The target is a nuclear transport factor 2 family protein from Bacteroidota.

Target sequence: MRYNILTQIFVGYLLIIATSCNSGERSIDKDRMHTEVVQAMDGMVMAWNDQKLEEALSYYWNSPDLVWINRTGVDKGYQPIFDAYLQDFQDRSKMGTYTYKLLHEEVLGSNAVFTTIEWKITMAEDTIGGVSSFIWKKIDGRWVITKEHAS

Starting minibinder sequence: SILDRLSPRAQLALGAYLVERRRLRRRRREAGDPDGAEEEAALAEFLERVRERFPDERELIVEYIRRNP

Modelled complex:
């Protein structure tokens, strides 16, 4: 039996290598925060597309202080959102395919990043979508969404 | 479009219902659901959920379903 170890190398390492630069300390911190938040966003989207609903939702701040702003007002708390998603996607095969385009990103401080995305989910042949803005914070070593404004 | 006027949560719930509707229609073609009773029940259950969870968006959701039979 032959093993081909070279075929098991992660594609993700190629992206990190390609984005390295000869920046100073300030540039490195900003570039690292951008990379980490994009990786968190990509992780959330990958979990959704793998139909791992609970893993996808783990990128939201698991706290009663989570804030989600929409056309109908302000929703607060992780648990009501989690319960609503479980109700809608109890059958995970209904989740569809999530894609996004990053429209804007701004570092707000040492542990906070603002992002705006255009997102789409294709469910069979139907596509839903919108624009959402997020406040990401690094909490307990993980980037999570603490506030979302969807329009 | 109507979808652009819905909150993301309402769009997701509507999307999940539309997937279910499509599956029920496929089953009716294949297995012979002569009354369409399963589709009627799924719609009624969805509209009750809309009344509870998305009261301010209910008219838009109903209009979307009407325009996309």
């Amino acid at each position: 039996m032959r093993y081909n170890i070279l075929t098991q190398i992660f594609v993700g390492y190629l992206l990190i290598i390609a984005t390295s630069c000869n920046s100073g300390e300030r540039s490195i911190d900003k570039d690292r925060m951008h990379t980490e938040v994009v990786q968190a966003m990509d992780g959330m989207v990958m979990a959704w597309n793998d139909q791992k609903l609970e893993e996808a939702l783990s990128y939201y701040w698991n706290s009663p202080d989570l804030v989600w702003i929409n056309r109908t007002g302000v929703d607060k708390g992780y648990q009501p959102i989690f319960d609503a998603y479980l109700q809608d996607f109890q059958d995970r095969s209904k989740m569809g395919t999530y894609t996004y385009k990053l429209l804007h990103e701004e570092v707000l401080g040492s542990n906070a990043v603002f992002t705006t995305i255009e997102w789409k989910i294709t469910m069979a042949e139907d596509t839903i979508g919108g624009v959402s803005s997020f406040i990401w914070k690094k909490i307990d070593g993980r980037w999570v969404i603490t506030k979302e404004h969807a329009s | 479009s109507i979808l652009d006027r819905l909150s993301p949560r309402a769009q997701l719930a509507l999307g999940a219902y539309l997937v279910e509707r499509r599956r029920l229609r496929r089953r009716r073609r294949e297995a012979g659901d002569p009354d369409g009773a399963e589709e009627e029940a799924a719609l009624a259950e969805f509209l009750e959920r809309v009344r509870e969870r998305f009261p301010d968006e209910r008219e838009l959701i109903v209009e979307y379903i009407r325009r996309n039979p």

All structures and binding outcomes described here are computed, not measured.

## Trial 1: Valine 19 to threonine

Of the starting design and its valine 19 to threonine variant, the better predicted binder is the starting design. Val19, in the binder's first helix, rests against the target's Lys94 and Met123. Threonine keeps the Lys94 contact but loses Met123. Nearby, the binder's Arg23 settles against target Ser93, and its Glu20 comes close to the like charge of target Asp91.

Threonine has nearly the shape of valine, with a hydroxyl in place of a methyl group, so it is probably a poorer partner for the nonpolar methionine. The starting design remains the current lead.

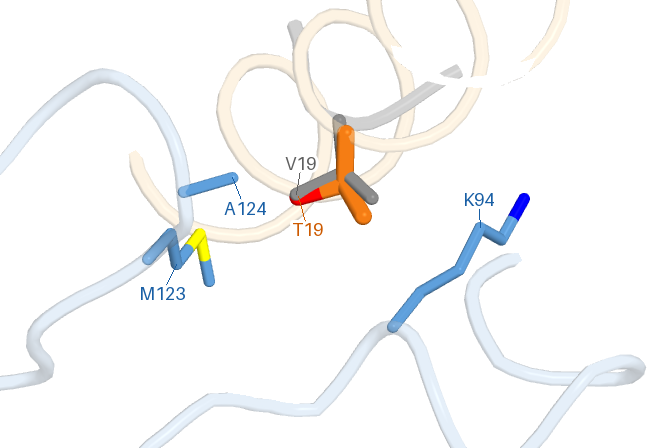
Valine 19 to threonine, with the old side chain in gray, the new one in orange, and target Lys94, Met123 and Ala124 in blue. These views use one predicted model apiece and draw its polar contacts as dashes; only those that persist from model to model count as bonds in the text.

## Trial 2: Glycine 15 to tyrosine

Introduced into the binder, glycine 15 to tyrosine leaves predicted affinity about the same. Gly15, in the first helix, only grazes target Met123. Tyrosine reaches the target's Phe89, Ile121, Thr122, Met123, Asp126 and Ile128, and forms a hydrogen bond to the Met123 backbone. Binder Ala16 also meets target Asp88.

However, binder Leu12 loses touch with target Trp48, and binder Arg22 with target Ala124. The gains and losses may cancel, as can happen when a large ring displaces its neighbors. The substitution is not kept.

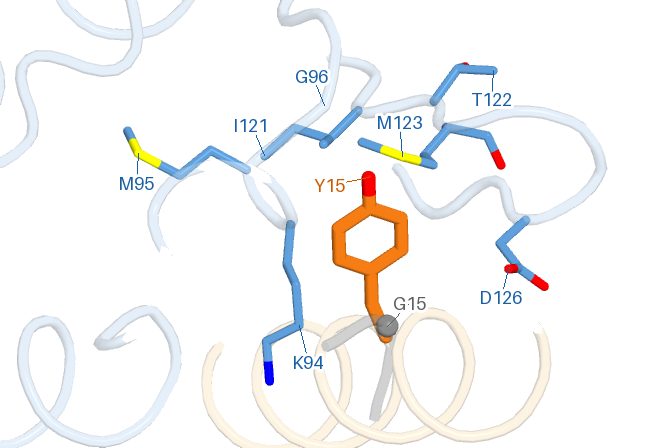
Glycine 15 to tyrosine, with target residues including Ile121, Thr122, Met123 and Asp126.

## Trial 3: Arginine 49 to isoleucine

The short version for arginine 49 to isoleucine: much worse predicted binding. Arg49, in the binder's second helix, lies against target Gln87. A long, flexible side chain with a polar tip plausibly suits that glutamine better than a short, branched hydrocarbon does. The variant cannot be placed reliably on the target, though, so the cause of so large a loss is uncertain. Arg49 stays.

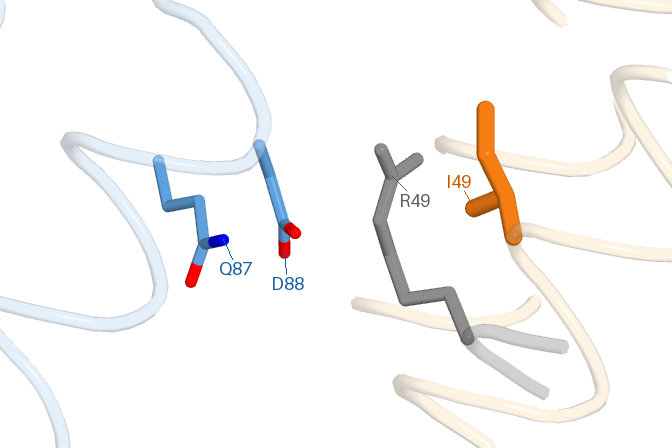
Arginine 49 to isoleucine, beside target Gln87 and Asp88.

## Trial 4: Arginine 9 to isoleucine

Applied to the current lead, arginine 9 to isoleucine is predicted to be roughly binding-neutral. Arg9, early in the binder's first helix, leans on the target's Trp68 and Tyr85. Isoleucine keeps Tyr85 and trades Trp68 for Ile81, while binder Arg53 loses its hydrogen bond to target Gln87.

Both side chains offer hydrocarbon surface to this largely nonpolar patch, which may be why one can stand in for the other. The current lead keeps its arginine.

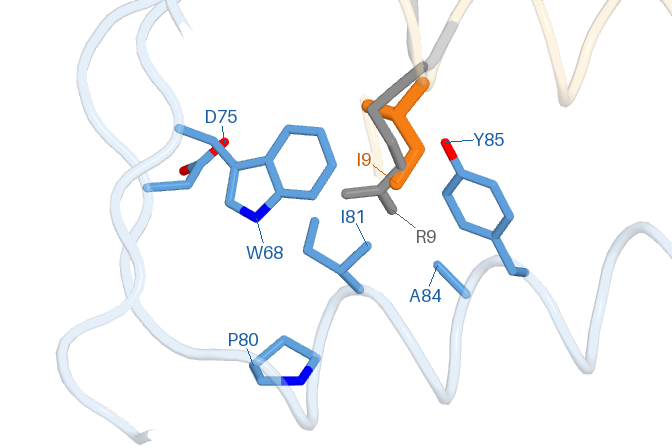
Arginine 9 to isoleucine, with target residues including Trp68, Asp75, Ile81 and Tyr85.

## Trial 5: Leucine 3 to glycine

With leucine 3 to glycine, modelled binding weakens sharply. Leu3 sits in the binder's opening loop and only brushes the target's Thr127 and Ile128. The variant has no dependable bound structure.

Such light contact does not explain the size of the drop. Glycine both removes the side chain and frees the backbone, so one possibility is that the loop no longer holds a shape suited to the target. The substitution is dropped.

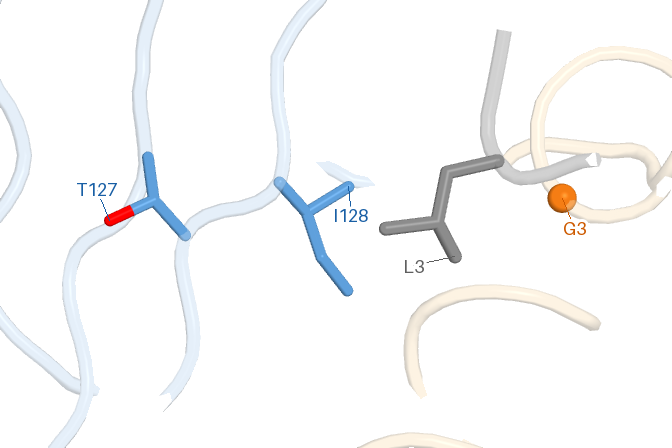
Leucine 3 to glycine, near target Thr127 and Ile128.

## Trial 6: Valine 19 to phenylalanine

Valine 19 to phenylalanine yields a binder expected to grip the target less firmly than the current lead does. Valine fits against the target's Lys94 and Met123, whereas the placement of the phenylalanine variant is too uncertain to assign contacts. Unlike threonine, phenylalanine is nonpolar, so hydrophobicity alone does not appear to be enough here. The ring may be too large for the space, and Val19 is retained.

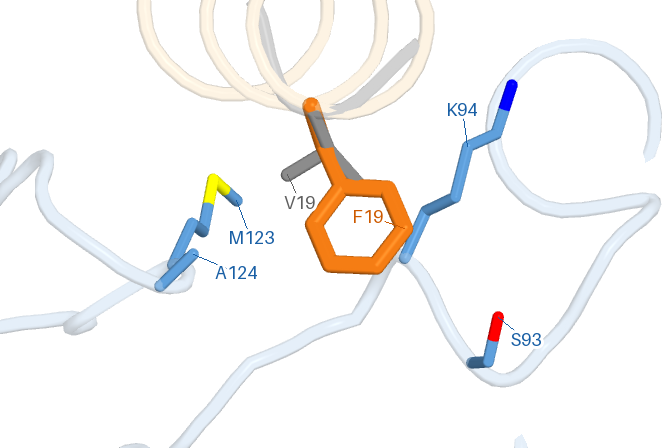
Valine 19 to phenylalanine, with target Ser93, Lys94, Met123 and Ala124.

## Trial 7: Valine 19 to isoleucine

Between the current lead and the valine 19 to isoleucine variant, the prediction favors the current lead. Isoleucine shares valine's branching and nonpolar character and is only one carbon larger. Even so, no trustworthy bound arrangement emerges to compare with valine's packing against target Lys94 and Met123. The result suggests that this spot has little room to spare, and the substitution is set aside.

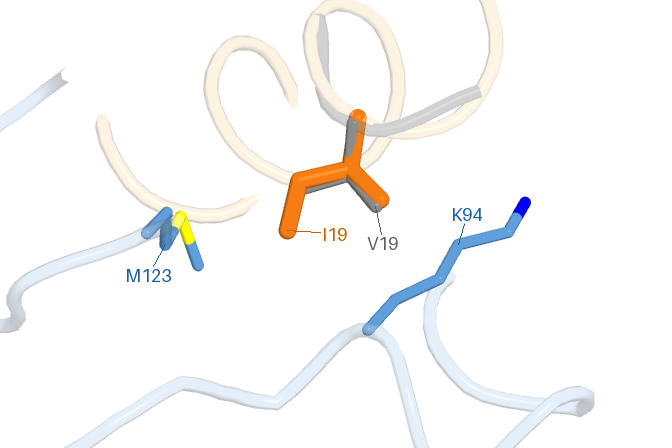
Valine 19 to isoleucine, beside target Lys94 and Met123.

## Trial 8: Valine 19 to alanine

Placed in the binder, valine 19 to alanine gives a computed affinity that is severely compromised. Alanine lacks the branches with which valine reaches target Lys94 and Met123, and how this variant sits on the target is unresolved.

Smaller, larger and more polar replacements have all fared worse. A reasonable inference is that position 19 needs both the size and the nonpolar surface of valine, which stays in place.

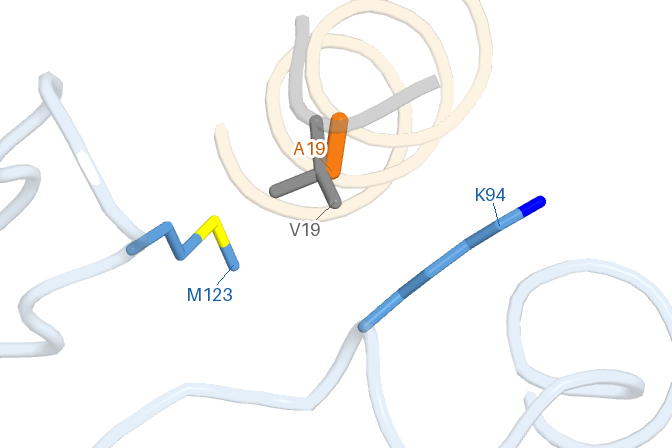
Valine 19 to alanine, beside target Lys94 and Met123.

## Trial 9: Serine 7 to lysine

In brief, the prediction for serine 7 to lysine is much worse binding. Ser7 lies in the loop just before the binder's first helix, tucked against target Asn70. The lysine variant gives no reliable model of the complex, so any explanation is tentative. A long, charged side chain may not fit where serine does. Serine also often stabilizes the start of a helix, a job that lysine does poorly. The current lead is unchanged.

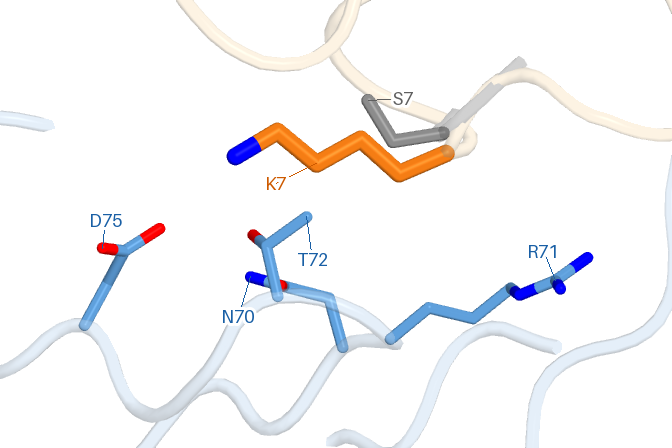
Serine 7 to lysine, with target Asn70, Arg71, Thr72 and Asp75.

## Trial 10: Aspartate 4 to serine

Applied to the current lead, aspartate 4 to serine is predicted to favor binding. Asp4, in the binder's opening loop, has no lasting contact with the target. Ser4 makes a backbone hydrogen bond to target Arg71, while binder Arg53 loses its contact with target Ala84.

Because the new bond uses the backbone, serine probably helps indirectly, with its small, neutral side chain letting the loop settle against the target. This variant becomes the current lead.

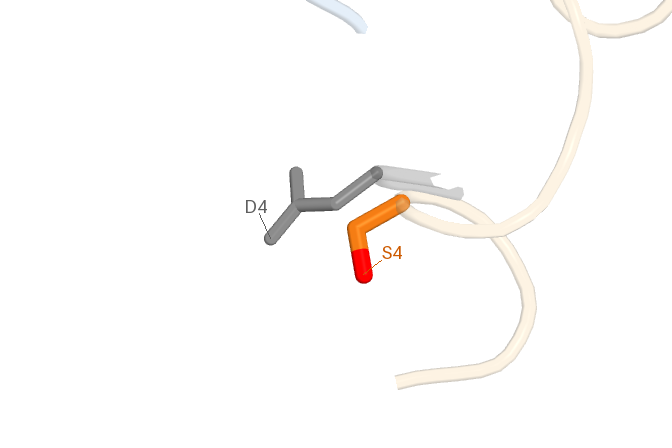
Aspartate 4 to serine, with no target residue close enough to be drawn.

## Trial 11: Arginine 23 to leucine

With arginine 23 to leucine, predicted binding weakens. Arg23, in the binder's first helix, forms a salt bridge with target Asp91 and hydrogen bonds to the side chain and backbone of target Ser93. Leucine makes no consistent contact with the target.

The lost bonds are the visible change, but they need not be the cause. The substitution also puts a greasy side chain in polar surroundings, which may be a cost in itself. It is not carried forward.

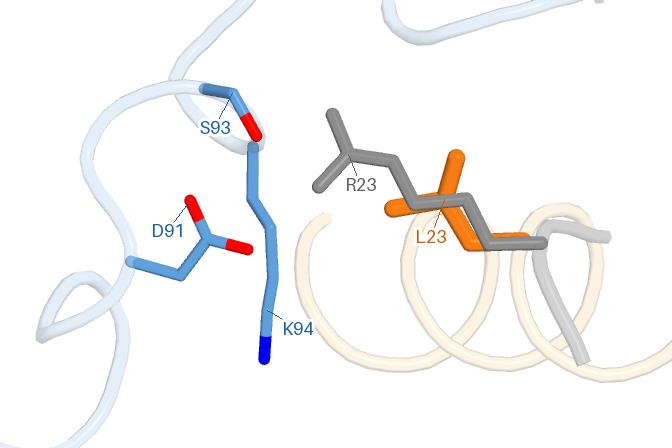
Arginine 23 to leucine, near target Asp91, Ser93 and Lys94.

## Trial 12: Glutamate 20 to tyrosine

Glutamate 20 to tyrosine yields a binder modelled as holding the target far less firmly than the current lead does. Glu20, in the first helix, lies along target Lys94 and forms a salt bridge with it. Tyrosine makes only glancing contact with that lysine, and binder Arg9 comes away from target Tyr85.

A neutral ring cannot reproduce the charge pairing, which probably accounts for much of the loss. Glu20 is retained.

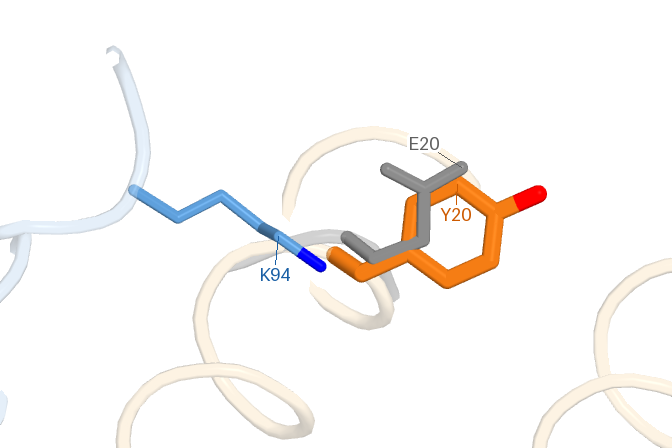
Glutamate 20 to tyrosine, beside target Lys94.

## Trial 13: Leucine 12 to phenylalanine

Of the current lead and the leucine 12 to phenylalanine variant, the better predicted binder is the current lead, by a wide margin. Leu12 projects from the first helix into a hydrophobic pocket formed by the target's Trp48, Tyr85, Phe89 and Ile128. Phenylalanine touches all of these and also reaches Trp119 and Ile121.

The contacts alone do not explain the drop. The rigid ring may crowd a pocket that leucine already fills well, so touching more residues need not mean fitting better. Leu12 stays.

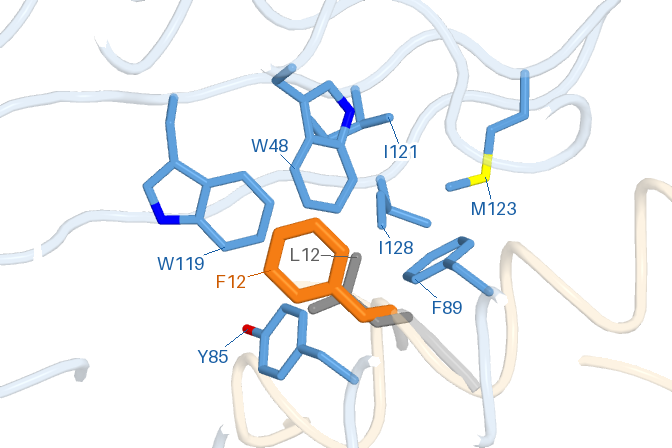
Leucine 12 to phenylalanine, among target residues including Trp48, Tyr85, Phe89, Trp119, Ile121 and Ile128.

## Trial 14: Proline 8 to aspartate

Introduced into the binder, proline 8 to aspartate improves predicted affinity. Pro8, at the start of the first helix, rests on the target's Trp119 and Ala150. Aspartate preserves that packing and adds a hydrogen bond to target Trp68, although it also brings a negative charge near target Glu148.

The ring NH of tryptophan is a good donor for a carboxylate, and this bond may outweigh the repulsion. Aspartate is also generally well suited to the first turn of a helix. The current lead now carries Ser4 and Asp8.

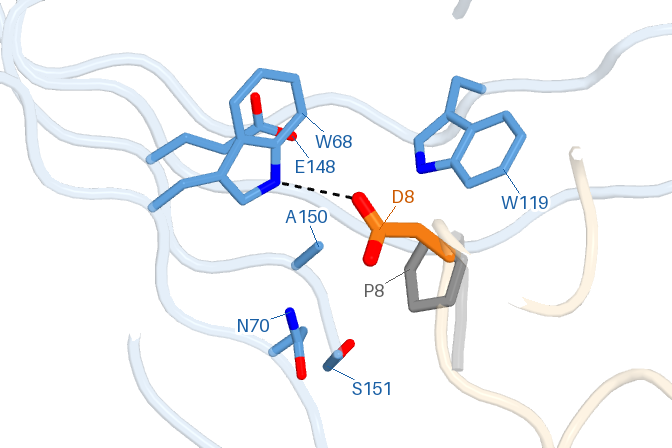
Proline 8 to aspartate, with target residues including Trp68, Trp119, Glu148 and Ala150.

## Trial 15: Arginine 23 to glutamate

The short version for arginine 23 to glutamate: better binding is expected. Like leucine, glutamate gives up arginine's bonds to target Asp91 and Ser93 and finds no stable contact of its own. This time, however, binder Ser7 gains contact with target Arg71, and binder Ala16 with target Lys94.

Arginine's bonds therefore appear dispensable. Glutamate keeps the position polar, as leucine does not, and its charge may suit the neighborhood of target Lys94, letting the helix seat better. It joins Ser4 and Asp8 in the current lead.

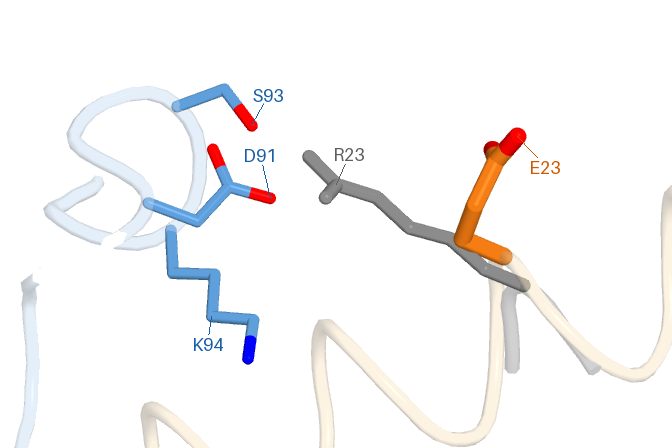
Arginine 23 to glutamate, near target Asp91, Ser93 and Lys94.

## Trial 16: Arginine 28 to alanine

Made in the current lead, arginine 28 to alanine has essentially no effect on computed binding. Neither side chain engages the target from this position late in the first helix. Binder Arg49 loses its contact with target Gln87 at no evident cost, which suggests that the earlier drop with isoleucine at position 49 involves more than that contact. The substitution is not adopted.

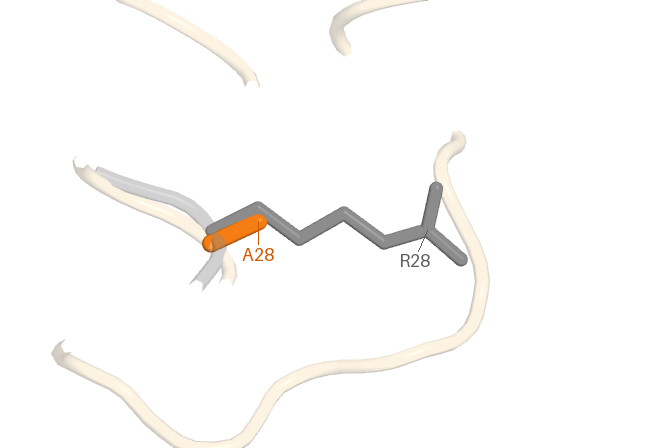
Arginine 28 to alanine, with no target residue near enough to be shown.

## Trial 17: Phenylalanine 54 to histidine

With phenylalanine 54 to histidine, binding is predicted to weaken. Position 54 lies in the loop after the binder's second helix, and neither residue makes persistent contact with the target. Neighboring binder Arg53 regains contact with target Ala84, which does not explain a loss. Phenylalanine may support the binder's own fold better than the smaller, more polar histidine. Phe54 is kept.

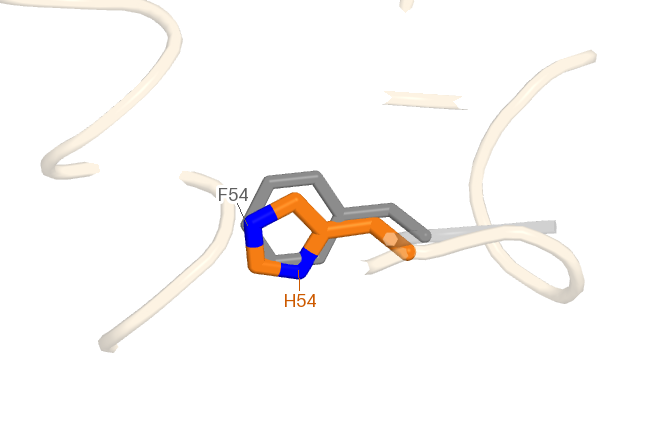
Phenylalanine 54 to histidine, with no target residue close enough to be drawn.

## The final design and what the target wants

The best design overall comes from trial 15 and combines aspartate 4 to serine, proline 8 to aspartate and arginine 23 to glutamate. It is predicted to bind far better than the starting design, and its interface is modelled with confidence.

Final sequence: SILSRLSDRAQLALGAYLVERRELRRRRREAGDPDGAEEEAALAEFLERVRERFPDERELIVEYIRRNP

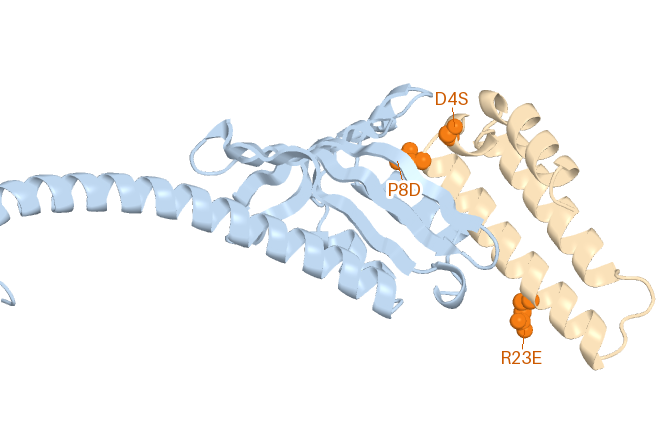
The whole final complex, with the target in pale blue, the binder in pale orange and the side chains that differ from the start as orange spheres.

The binder's first helix carries most of the modelled interface. The predictions favor leucine at position 12, in the target pocket of Trp48, Tyr85, Phe89 and Ile128, and valine at position 19, against target Lys94 and Met123. Around these nonpolar anchors they favor matched polar groups: binder Glu20 paired with target Lys94, and binder Asp8 bonded to target Trp68. At position 23 they prefer glutamate to arginine or leucine, even without a direct contact.

In the opening loop, the predictions favor keeping Leu3 and having serine at positions 4 and 7. Ser7 meets target Asn70 and Arg71, and binder Arg5 makes a backbone hydrogen bond to Arg71, although the one from Ser4 is not evident in the final model. Binder Arg9 and Arg53 form salt bridges with target Asp75 and Asp88, respectively. Binder Arg49 and Phe54 appear worth preserving, while positions 9, 15 and 28 tolerate the substitutions tried without benefit.

The predictions argue against extra bulk at positions 7, 12 and 19, a smaller or more polar residue at 19, glycine at 3 and loss of the negative charge at 20. Overall, they favor snug, moderately sized nonpolar anchors with polar residues around them.